The target is a NIPSNAP domain-containing protein from Gammaproteobacteria: MKIVELREYRIKPGKTAEWLSWMREELLPYQRSKGMIIIDTYVRQNEDGSDSFIWLREFASESVRQQVYANTYDQWWVTNIRPRVFTLIEEDSISVKLLQPVEL

The starting binder is a nanobody (VHH) of 121 residues: ELQLVESGGGLVQAGGSLTVSCAASGSGFSNYPVGWSRQAPGKERELVAEIKPNGGTHYADTVKGRFTISRDNAKNTLYLQMNSLKPEDTAMYYCAAKRFENEFTKPKEYWGQGTQVTVSG

Predicted complex (target, then binder):
Amino acid sequence: MKIVELREYRIKPGKTAEWLSWMREELLPYQRSKGMIIIDTYVRQNEDGSDSFIWLREFASESVRQQVYANTYDQWWVTNIRPRVFTLIEEDSISVKLLQPVEL
Amino acid sequence: ELQLVESGGGLVQAGGSLTVSCAASGSGFSNYPVGWSRQAPGKERELVAEIKPNGGTHYADTVKGRFTISRDNAKNTLYLQMNSLKPEDTAMYYCAAKRFENEFTKPKEYWGQGTQVTVSG
């Protein structure tokens, strides 16, 4: 059963351009190389003036999602990538919701 | 949840070969990076080899070229072929499954009880 992840992160003040550039140039290519399918990416300007990054990732099944995660995230990621993510993204703002696609 | 049971350890002469195996039970073996770590008396546990679901492998420098890790997902089994064994390879060998469930969480880890490999001479 296909799964879509709806992910939302609040971007730290003044960091939107840096976050988007890094996502485009490095993070998305890396994640795609490991089998991740990114449907769409968005920025929402919040009422308080902050920006949130919203994106959708797709997996053919929960088993495929587990495999893609196992291939993508490891100690290297935790050591070399994740710390920079938290200089750009508010850690306590991370929201992930799993969706089931429907045909309408 | 995975349960891991190692087997195949024993005594072998230096220069010899040995295969250790790890039988997994539970669900999702094929979705885990799996590997072998070893611990000699008085030393810290060290990673020996790991194989990801996509087949990517990693080996410690001390065993590279001598050891080969492989997996059989249909049988839920992990193998370590050890060739050109040295007395320094003497250790308890542990099978482990370690998977990061996403980019922000601690990994899930499952460990076996270990199998002893002793290299004499």

The site has two parts. One is a largely polar helical stretch of the target, from Ser63 to Asn71, which meets the binder's CDR1 and CDR2 loops. The other receives CDR3 and sets the target's positively charged Arg7 and Arg57 near aromatic and aliphatic residues, including Tyr9, Tyr73, Trp77, Val85, Phe86 and Ile94. Numbering runs sequentially along each chain and follows no antibody scheme.

Every structure here is computed, and each verdict on binding is a prediction from a modelled interface, not a measurement. Each step makes one swap in the working design, meaning the best binder so far, and is judged against it.

The first step puts tyrosine in place of Asn54 in CDR2. The asparagine rests against the target's Asn71 and shares a backbone hydrogen bond with it. Placed in the working design, the swap shifts predicted binding very unfavorably. The variant has no reliable modelled pose, so there are no new contacts to read. One possibility is that the large, rigid ring does not fit so close to the helix. Asn54 stays.

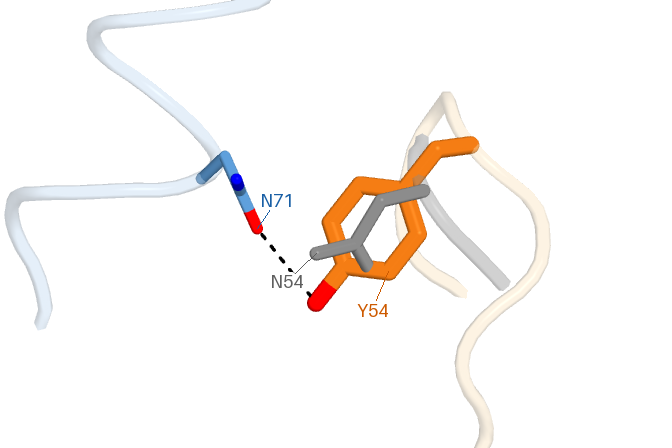
Tyrosine in place of Asn54 beside the target's Asn71, with the old side chain in gray, the new one in orange and the target in blue. Each close-up shows one of several predicted models, with close polar atoms joined by dashes; the text counts only contacts that most of the models share.

Next comes aspartate in place of Glu103 in CDR3. The glutamate forms salt bridges with the target's Arg7 and Arg57, hydrogen bonds to Tyr73, lies against Tyr73 and Trp77, and has a backbone hydrogen bond with Arg82. Against the working design, the variant is predicted to be weaker. It cannot be placed on the target with confidence. Aspartate keeps the charge but is one carbon shorter, which suggests that reach matters here. The swap is dropped.

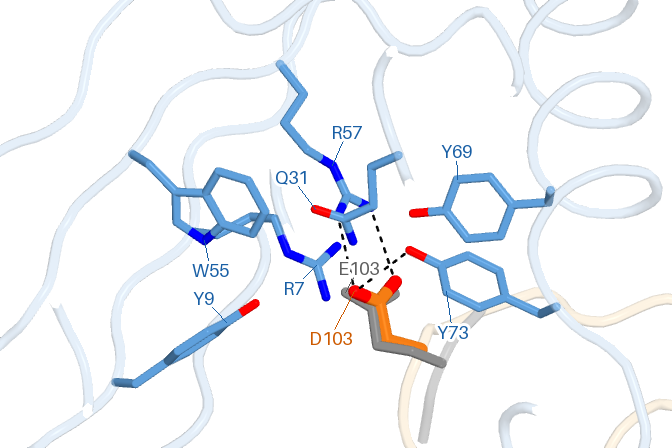
Aspartate in place of Glu103, among target residues including Arg7, Arg57, Tyr69 and Tyr73.

In CDR1, the next step tries threonine in place of Asn31, which touches and hydrogen bonds to the target's Ser63, Gln66 and Gln67. In this variant, the binder's modelled hold on the target is weaker. No dependable pose emerges. Threonine branches right next to the backbone, and it may crowd the loop or present its hydroxyl poorly to these polar partners. Asn31 remains.

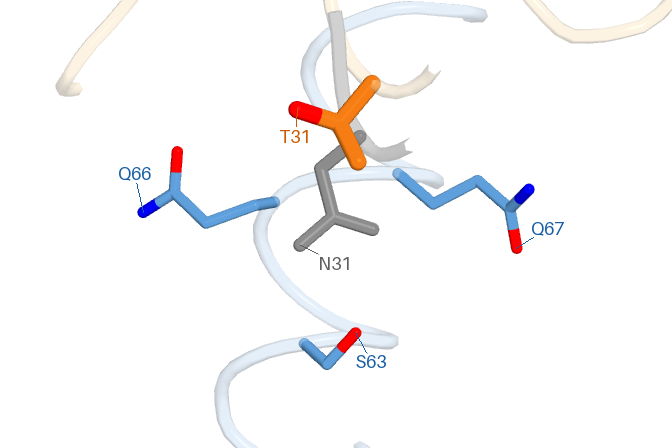
Threonine in place of Asn31, with the target's Ser63, Gln66 and Gln67.

Back in CDR2, the swap is leucine in place of Lys52, whose positive charge pairs with the target's Asp74. There is reason to expect that this makes binding much stronger. The salt bridge is gone, Leu52 lies against the target's Gln67, and the nearby contacts rearrange. The binder's Asn54 gains a backbone hydrogen bond with Gln67, and its Tyr32 meets the target's Gln66. The binder's Asn31 now touches the target's Glu62, giving up its hydrogen bonds to Ser63 and Gln67 and its packing against Gln66.

An exposed salt bridge often earns little, because both charges are already well served by water. Leucine probably gains more by covering the carbon atoms of Gln67 and letting the loops settle differently along the helix. Leu52 joins the working design.

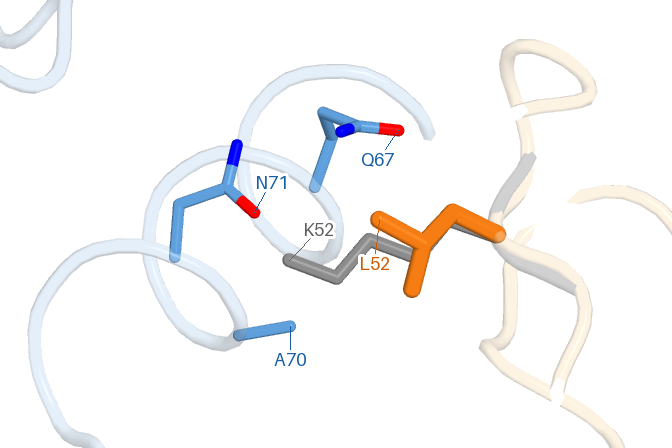
Leucine in place of Lys52, with the old binder laid onto the new pose near the target's Gln67, Ala70 and Asn71.

The following step puts tyrosine in place of Lys98, a CDR3 residue that only grazes the target's Gln66. The binder with this swap is a weaker predicted hit than the working design. Tyr98 reaches the target's Gln75, and the pose shifts. The binder's Pro33 gains contact with the target's Ala70 and Asp74, and its Leu47 with Gln75, while its Asn31 and Tyr32 lose their packing on the helix. The new contacts seem not to repay the displacement they come with, and Lys98 is kept.

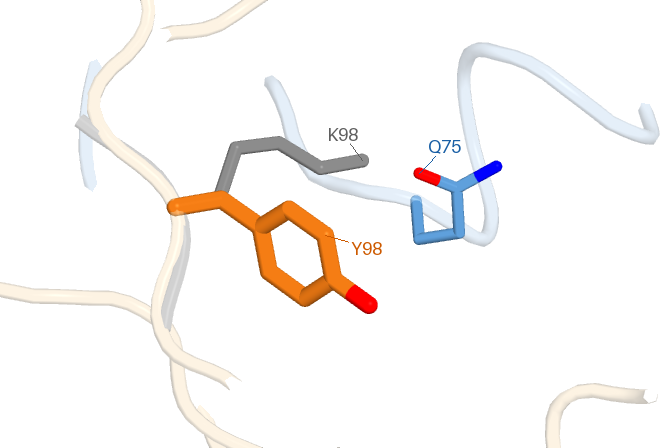
Tyrosine in place of Lys98, with the old binder laid onto the new pose beside the target's Gln75.

Now comes glutamine in place of Glu103, whose carboxylate still pairs with the target's Arg7 and Arg57. In this binder, the swap greatly reduces predicted binding. Gln103 hydrogen bonds to the target's Arg7 and Tyr73 and still lies against Tyr73 and Trp77, but the salt bridges and the backbone bond with Arg82 disappear. Since glutamine is nearly the same size and shape as glutamate, the missing charge is the likely cause. Glu103 stays.

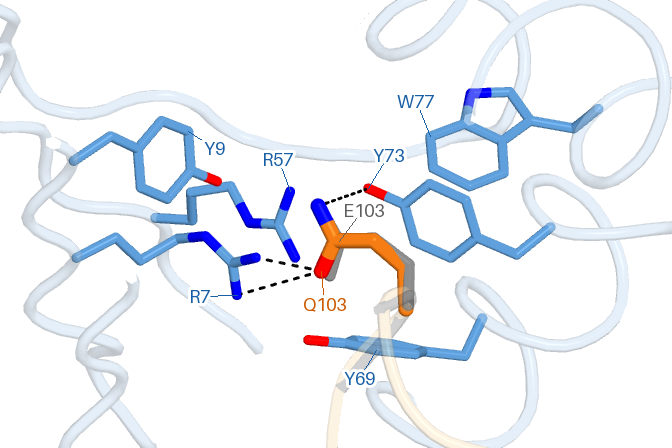
Glutamine in place of Glu103, among target residues including Arg7, Arg57, Tyr73 and Trp77.

One position along, the swap is glutamine in place of Phe104. The ring sits among the target's Tyr9, Arg82, Val85, Phe86 and Ile94. Put into the working design, glutamine moves computed binding sharply for the worse. The model offers no trustworthy pose, but a polar amide is plausibly a poor substitute in these mostly nonpolar surroundings, where it would shed water and find few hydrogen bonding partners. Phe104 is retained.

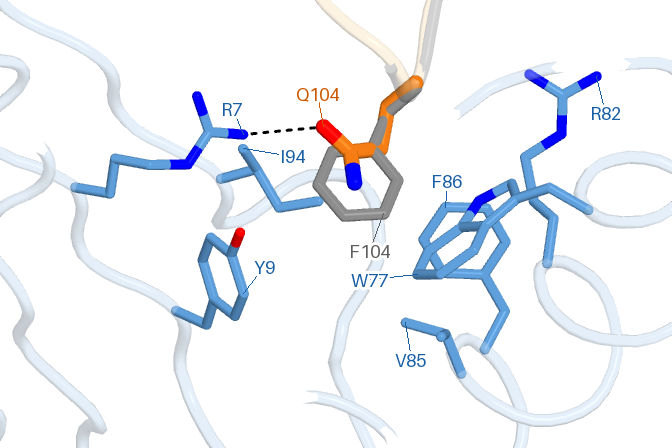
Glutamine in place of Phe104, among target residues including Tyr9, Arg82, Val85, Phe86 and Ile94.

The next step tries threonine in place of Phe100. In the starting binder this ring touches the target's Tyr73, Asp74 and Val78, but in the working design it lies on Gln66, Tyr69 and Ala70, with backbone hydrogen bonds to Arg65 and Gln66. Compared with the working design, the variant is predicted to be far weaker. Its placement is uncertain. A small polar side chain probably cannot cover the helix as the ring does, and the backbone bonds may depend on that support. Phe100 remains.

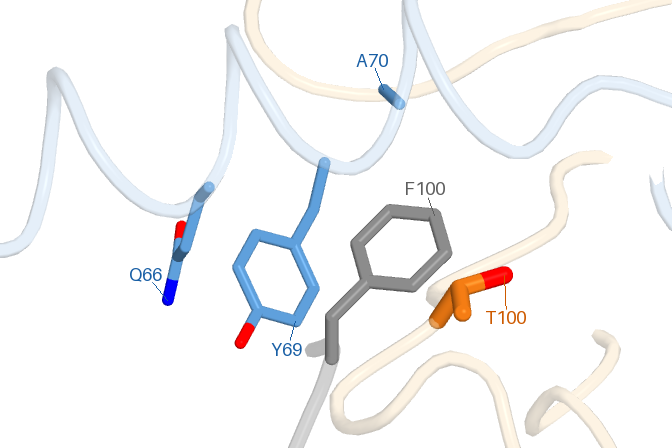
Threonine in place of Phe100, with the target's Gln66, Tyr69 and Ala70.

Then comes isoleucine in place of Leu52, which leans on the target's Gln67. In the isoleucine variant, the binder's computed hold is weaker. Ile52 leaves Gln67 and only brushes the target's Ala70 and Asn71. The binder's Asn31 loses touch with Glu62, and its Asn54 loses the backbone bond with Gln67. The two side chains are isomers, so shape is the likely difference: branching nearer the backbone seems to suit this spot less well. Leu52 stays.

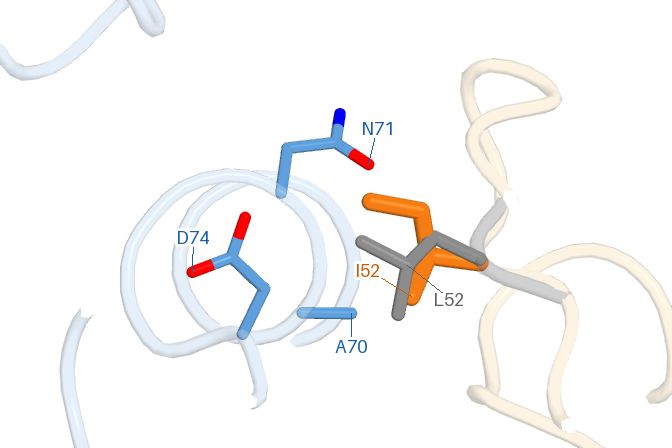
Isoleucine in place of Leu52, with the old binder laid onto the new pose near the target's Ala70, Asn71 and Asp74.

Aspartate in place of Glu103 is now tried in the design that carries Leu52. The glutamate has the same target partners as before: Arg7, Arg57, Tyr73, Trp77 and Arg82. The swap can be expected to make binding much weaker. This time there is a pose to inspect. Asp103 keeps the salt bridges and hydrogen bonds but no longer touches Trp77. Its neighbours suffer too, as Phe100 loses its backbone bond with the target's Arg65, Asn102 its contact with Val96, and Phe104 its contact with Arg82. The shorter acid may reach the arginines only by pulling the loop out of position. The swap is set aside.

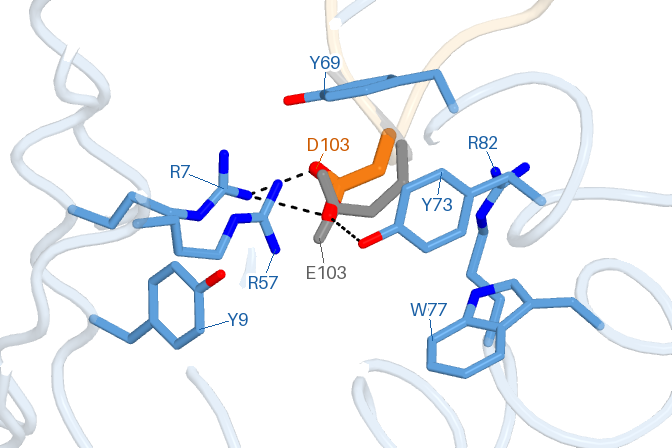
Aspartate in place of Glu103, among target residues including Arg7, Arg57, Tyr73, Trp77 and Arg82.

The next swap is aspartate in place of Phe104, the ring that rests against the target's Tyr9, Arg82, Val85, Phe86 and Ile94. This binder is a far weaker predicted hit than the working design, and it has no convincing pose. Although Arg82 offers a positive charge nearby, burying a carboxylate among the other residues probably costs more than any pairing could return. The working design is unchanged.

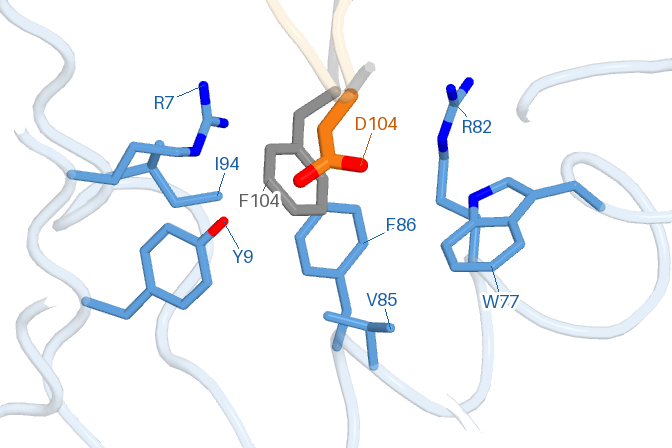
Aspartate in place of Phe104, among target residues including Tyr9, Arg82, Val85, Phe86 and Ile94.

Returning to CDR1, the step is serine in place of Asn31, which now touches the target's Glu62 and Ser63. In this binder, the swap does not appreciably alter predicted binding. Ser31 keeps only the contact with Ser63, suggesting that the one with Glu62 is worth little. The earlier threonine differs in two ways: it is branched, and it replaces an asparagine that is making hydrogen bonds to the helix. Either could account for the different outcomes. With no clear gain, Asn31 stays.

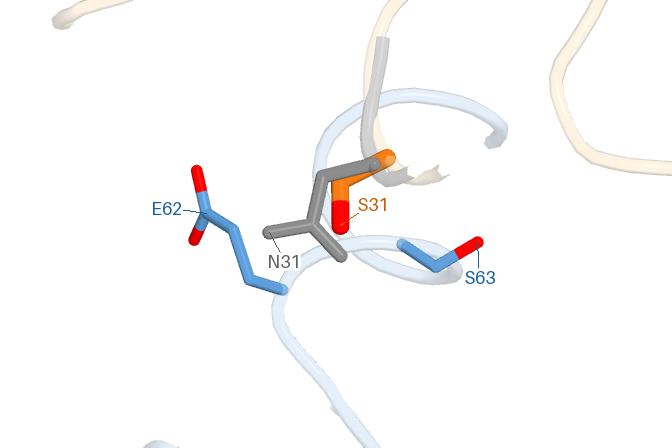
Serine in place of Asn31, with the target's Glu62 and Ser63.

The following step puts glycine in place of Phe104, again at the target patch formed by Tyr9, Arg82, Val85, Phe86 and Ile94. In the working design, this shifts modelled binding very unfavorably, and no pose can be trusted. Glycine adds no polar side chain, so the loss of the ring's packing is the simplest explanation shared with glutamine and aspartate. Extra loop flexibility may add to the cost. Phe104 is kept.

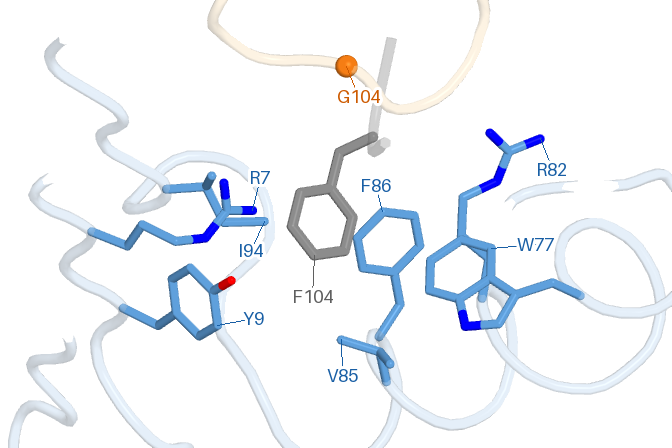
Glycine in place of Phe104, with the variant laid onto the earlier design's pose among target residues including Tyr9, Val85, Phe86 and Ile94.

In CDR2, the swap is leucine in place of Asn54. The asparagine now lies against the target's Gln67, with both a side-chain and a backbone hydrogen bond to it. Set against the working design, the variant is predicted to be stronger. Leu54 gives up the side-chain bond but keeps the backbone bond and the packing. Elsewhere, the binder's Asn31 regains a hydrogen bond to the target's Ser63, and its Phe100 loses the backbone bond with Arg65.

These contacts do not clearly explain the gain. A medium-sized nonpolar side chain may cover the helix well without the bulk of tyrosine, although the tyrosine result comes from a design with Lys52. Leu54 is carried forward.

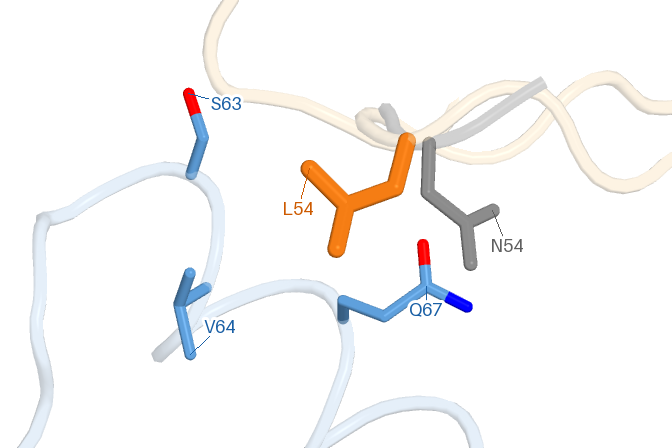
Leucine in place of Asn54, with the target's Ser63, Val64 and Gln67.

Next is threonine in place of Leu52, which still rests on the target's Gln67. In this variant, the binder's expected hold on the target is much weaker. Thr52 touches Gln67 and even adds a hydrogen bond, so the contacts alone do not account for the result. A surface hydrogen bond must compete with water, and this one probably cannot make up for leucine's larger nonpolar surface. Like isoleucine, threonine also branches next to the backbone. Leu52 remains.

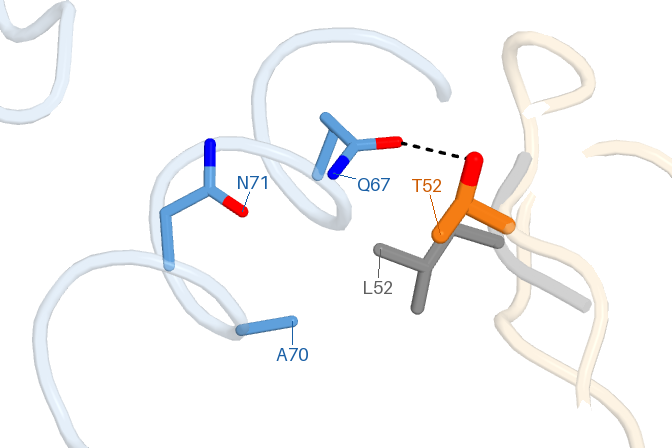
Threonine in place of Leu52, with the target's Gln67, Ala70 and Asn71.

Another step in CDR1 puts isoleucine in place of Pro33, which makes only glancing contact with the target's Gln66 and Ala70. There is reason to expect stronger binding from this swap. Ile33 settles against Ala70. The binder's Ser30 and Asn31 gain backbone-mediated hydrogen bonds with the target's Ser63, and its Leu54 reaches Val64, while its Tyr32 leaves Gln66. Isoleucine probably fills space over the small alanine, and removing proline's ring may let the loop adjust. Ile33 is adopted.

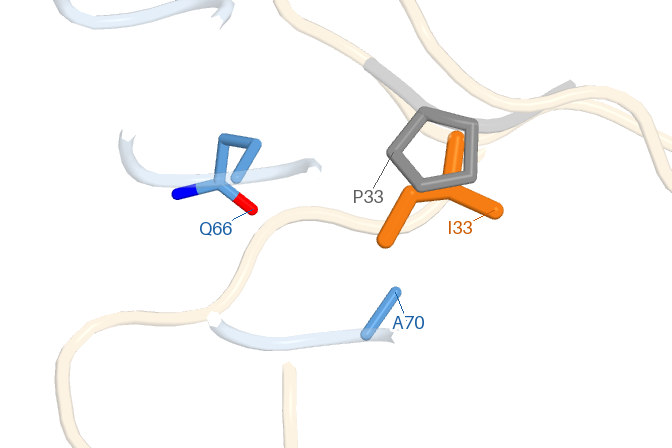
Isoleucine in place of Pro33, with the target's Gln66 and Ala70.

The best design overall carries Ile33, Leu52 and Leu54, has a confidently modelled interface, and is predicted to bind far more strongly than the start: ELQLVESGGGLVQAGGSLTVSCAASGSGFSNYIVGWSRQAPGKERELVAEILPLGGTHYADTVKGRFTISRDNAKNTLYLQMNSLKPEDTAMYYCAAKRFENEFTKPKEYWGQGTQVTVSG

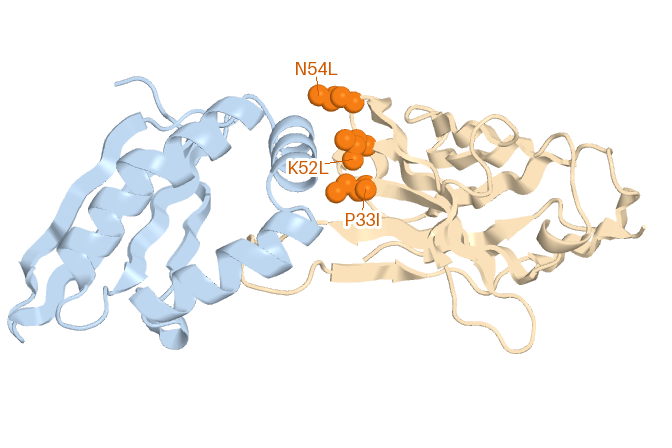
The whole final complex, with the target in pale blue, the binder in pale orange and the side chains that differ from the start as orange spheres.

For this target, the predictions favor a binder anchored through CDR3. Position 103 calls for glutamate, which has both the charge and the length to meet the target's Arg7 and Arg57 while lying against Trp77. Position 104 favors phenylalanine for the nonpolar patch around the target's Tyr9, Val85, Phe86 and Ile94, as does position 100 for the surface at Gln66, Tyr69 and Ala70. Shortening or neutralizing the acid, or trading these rings for small or polar residues, is predicted to be costly.

Along the target's helix, the predictions favor aliphatic side chains of a suitable shape, polar though that surface looks: isoleucine at binder position 33 over Ala70, and leucines at 52 and 54 around Gln67 and Val64. Position 31 accepts asparagine or serine in the design where they are compared. The predictions disfavor lysine, isoleucine and threonine at 52, tyrosine at 98 and, at least in the starting design, tyrosine at 54 and threonine at 31. On this part of the site, a close nonpolar fit appears to be worth more than an extra salt bridge or side-chain hydrogen bond.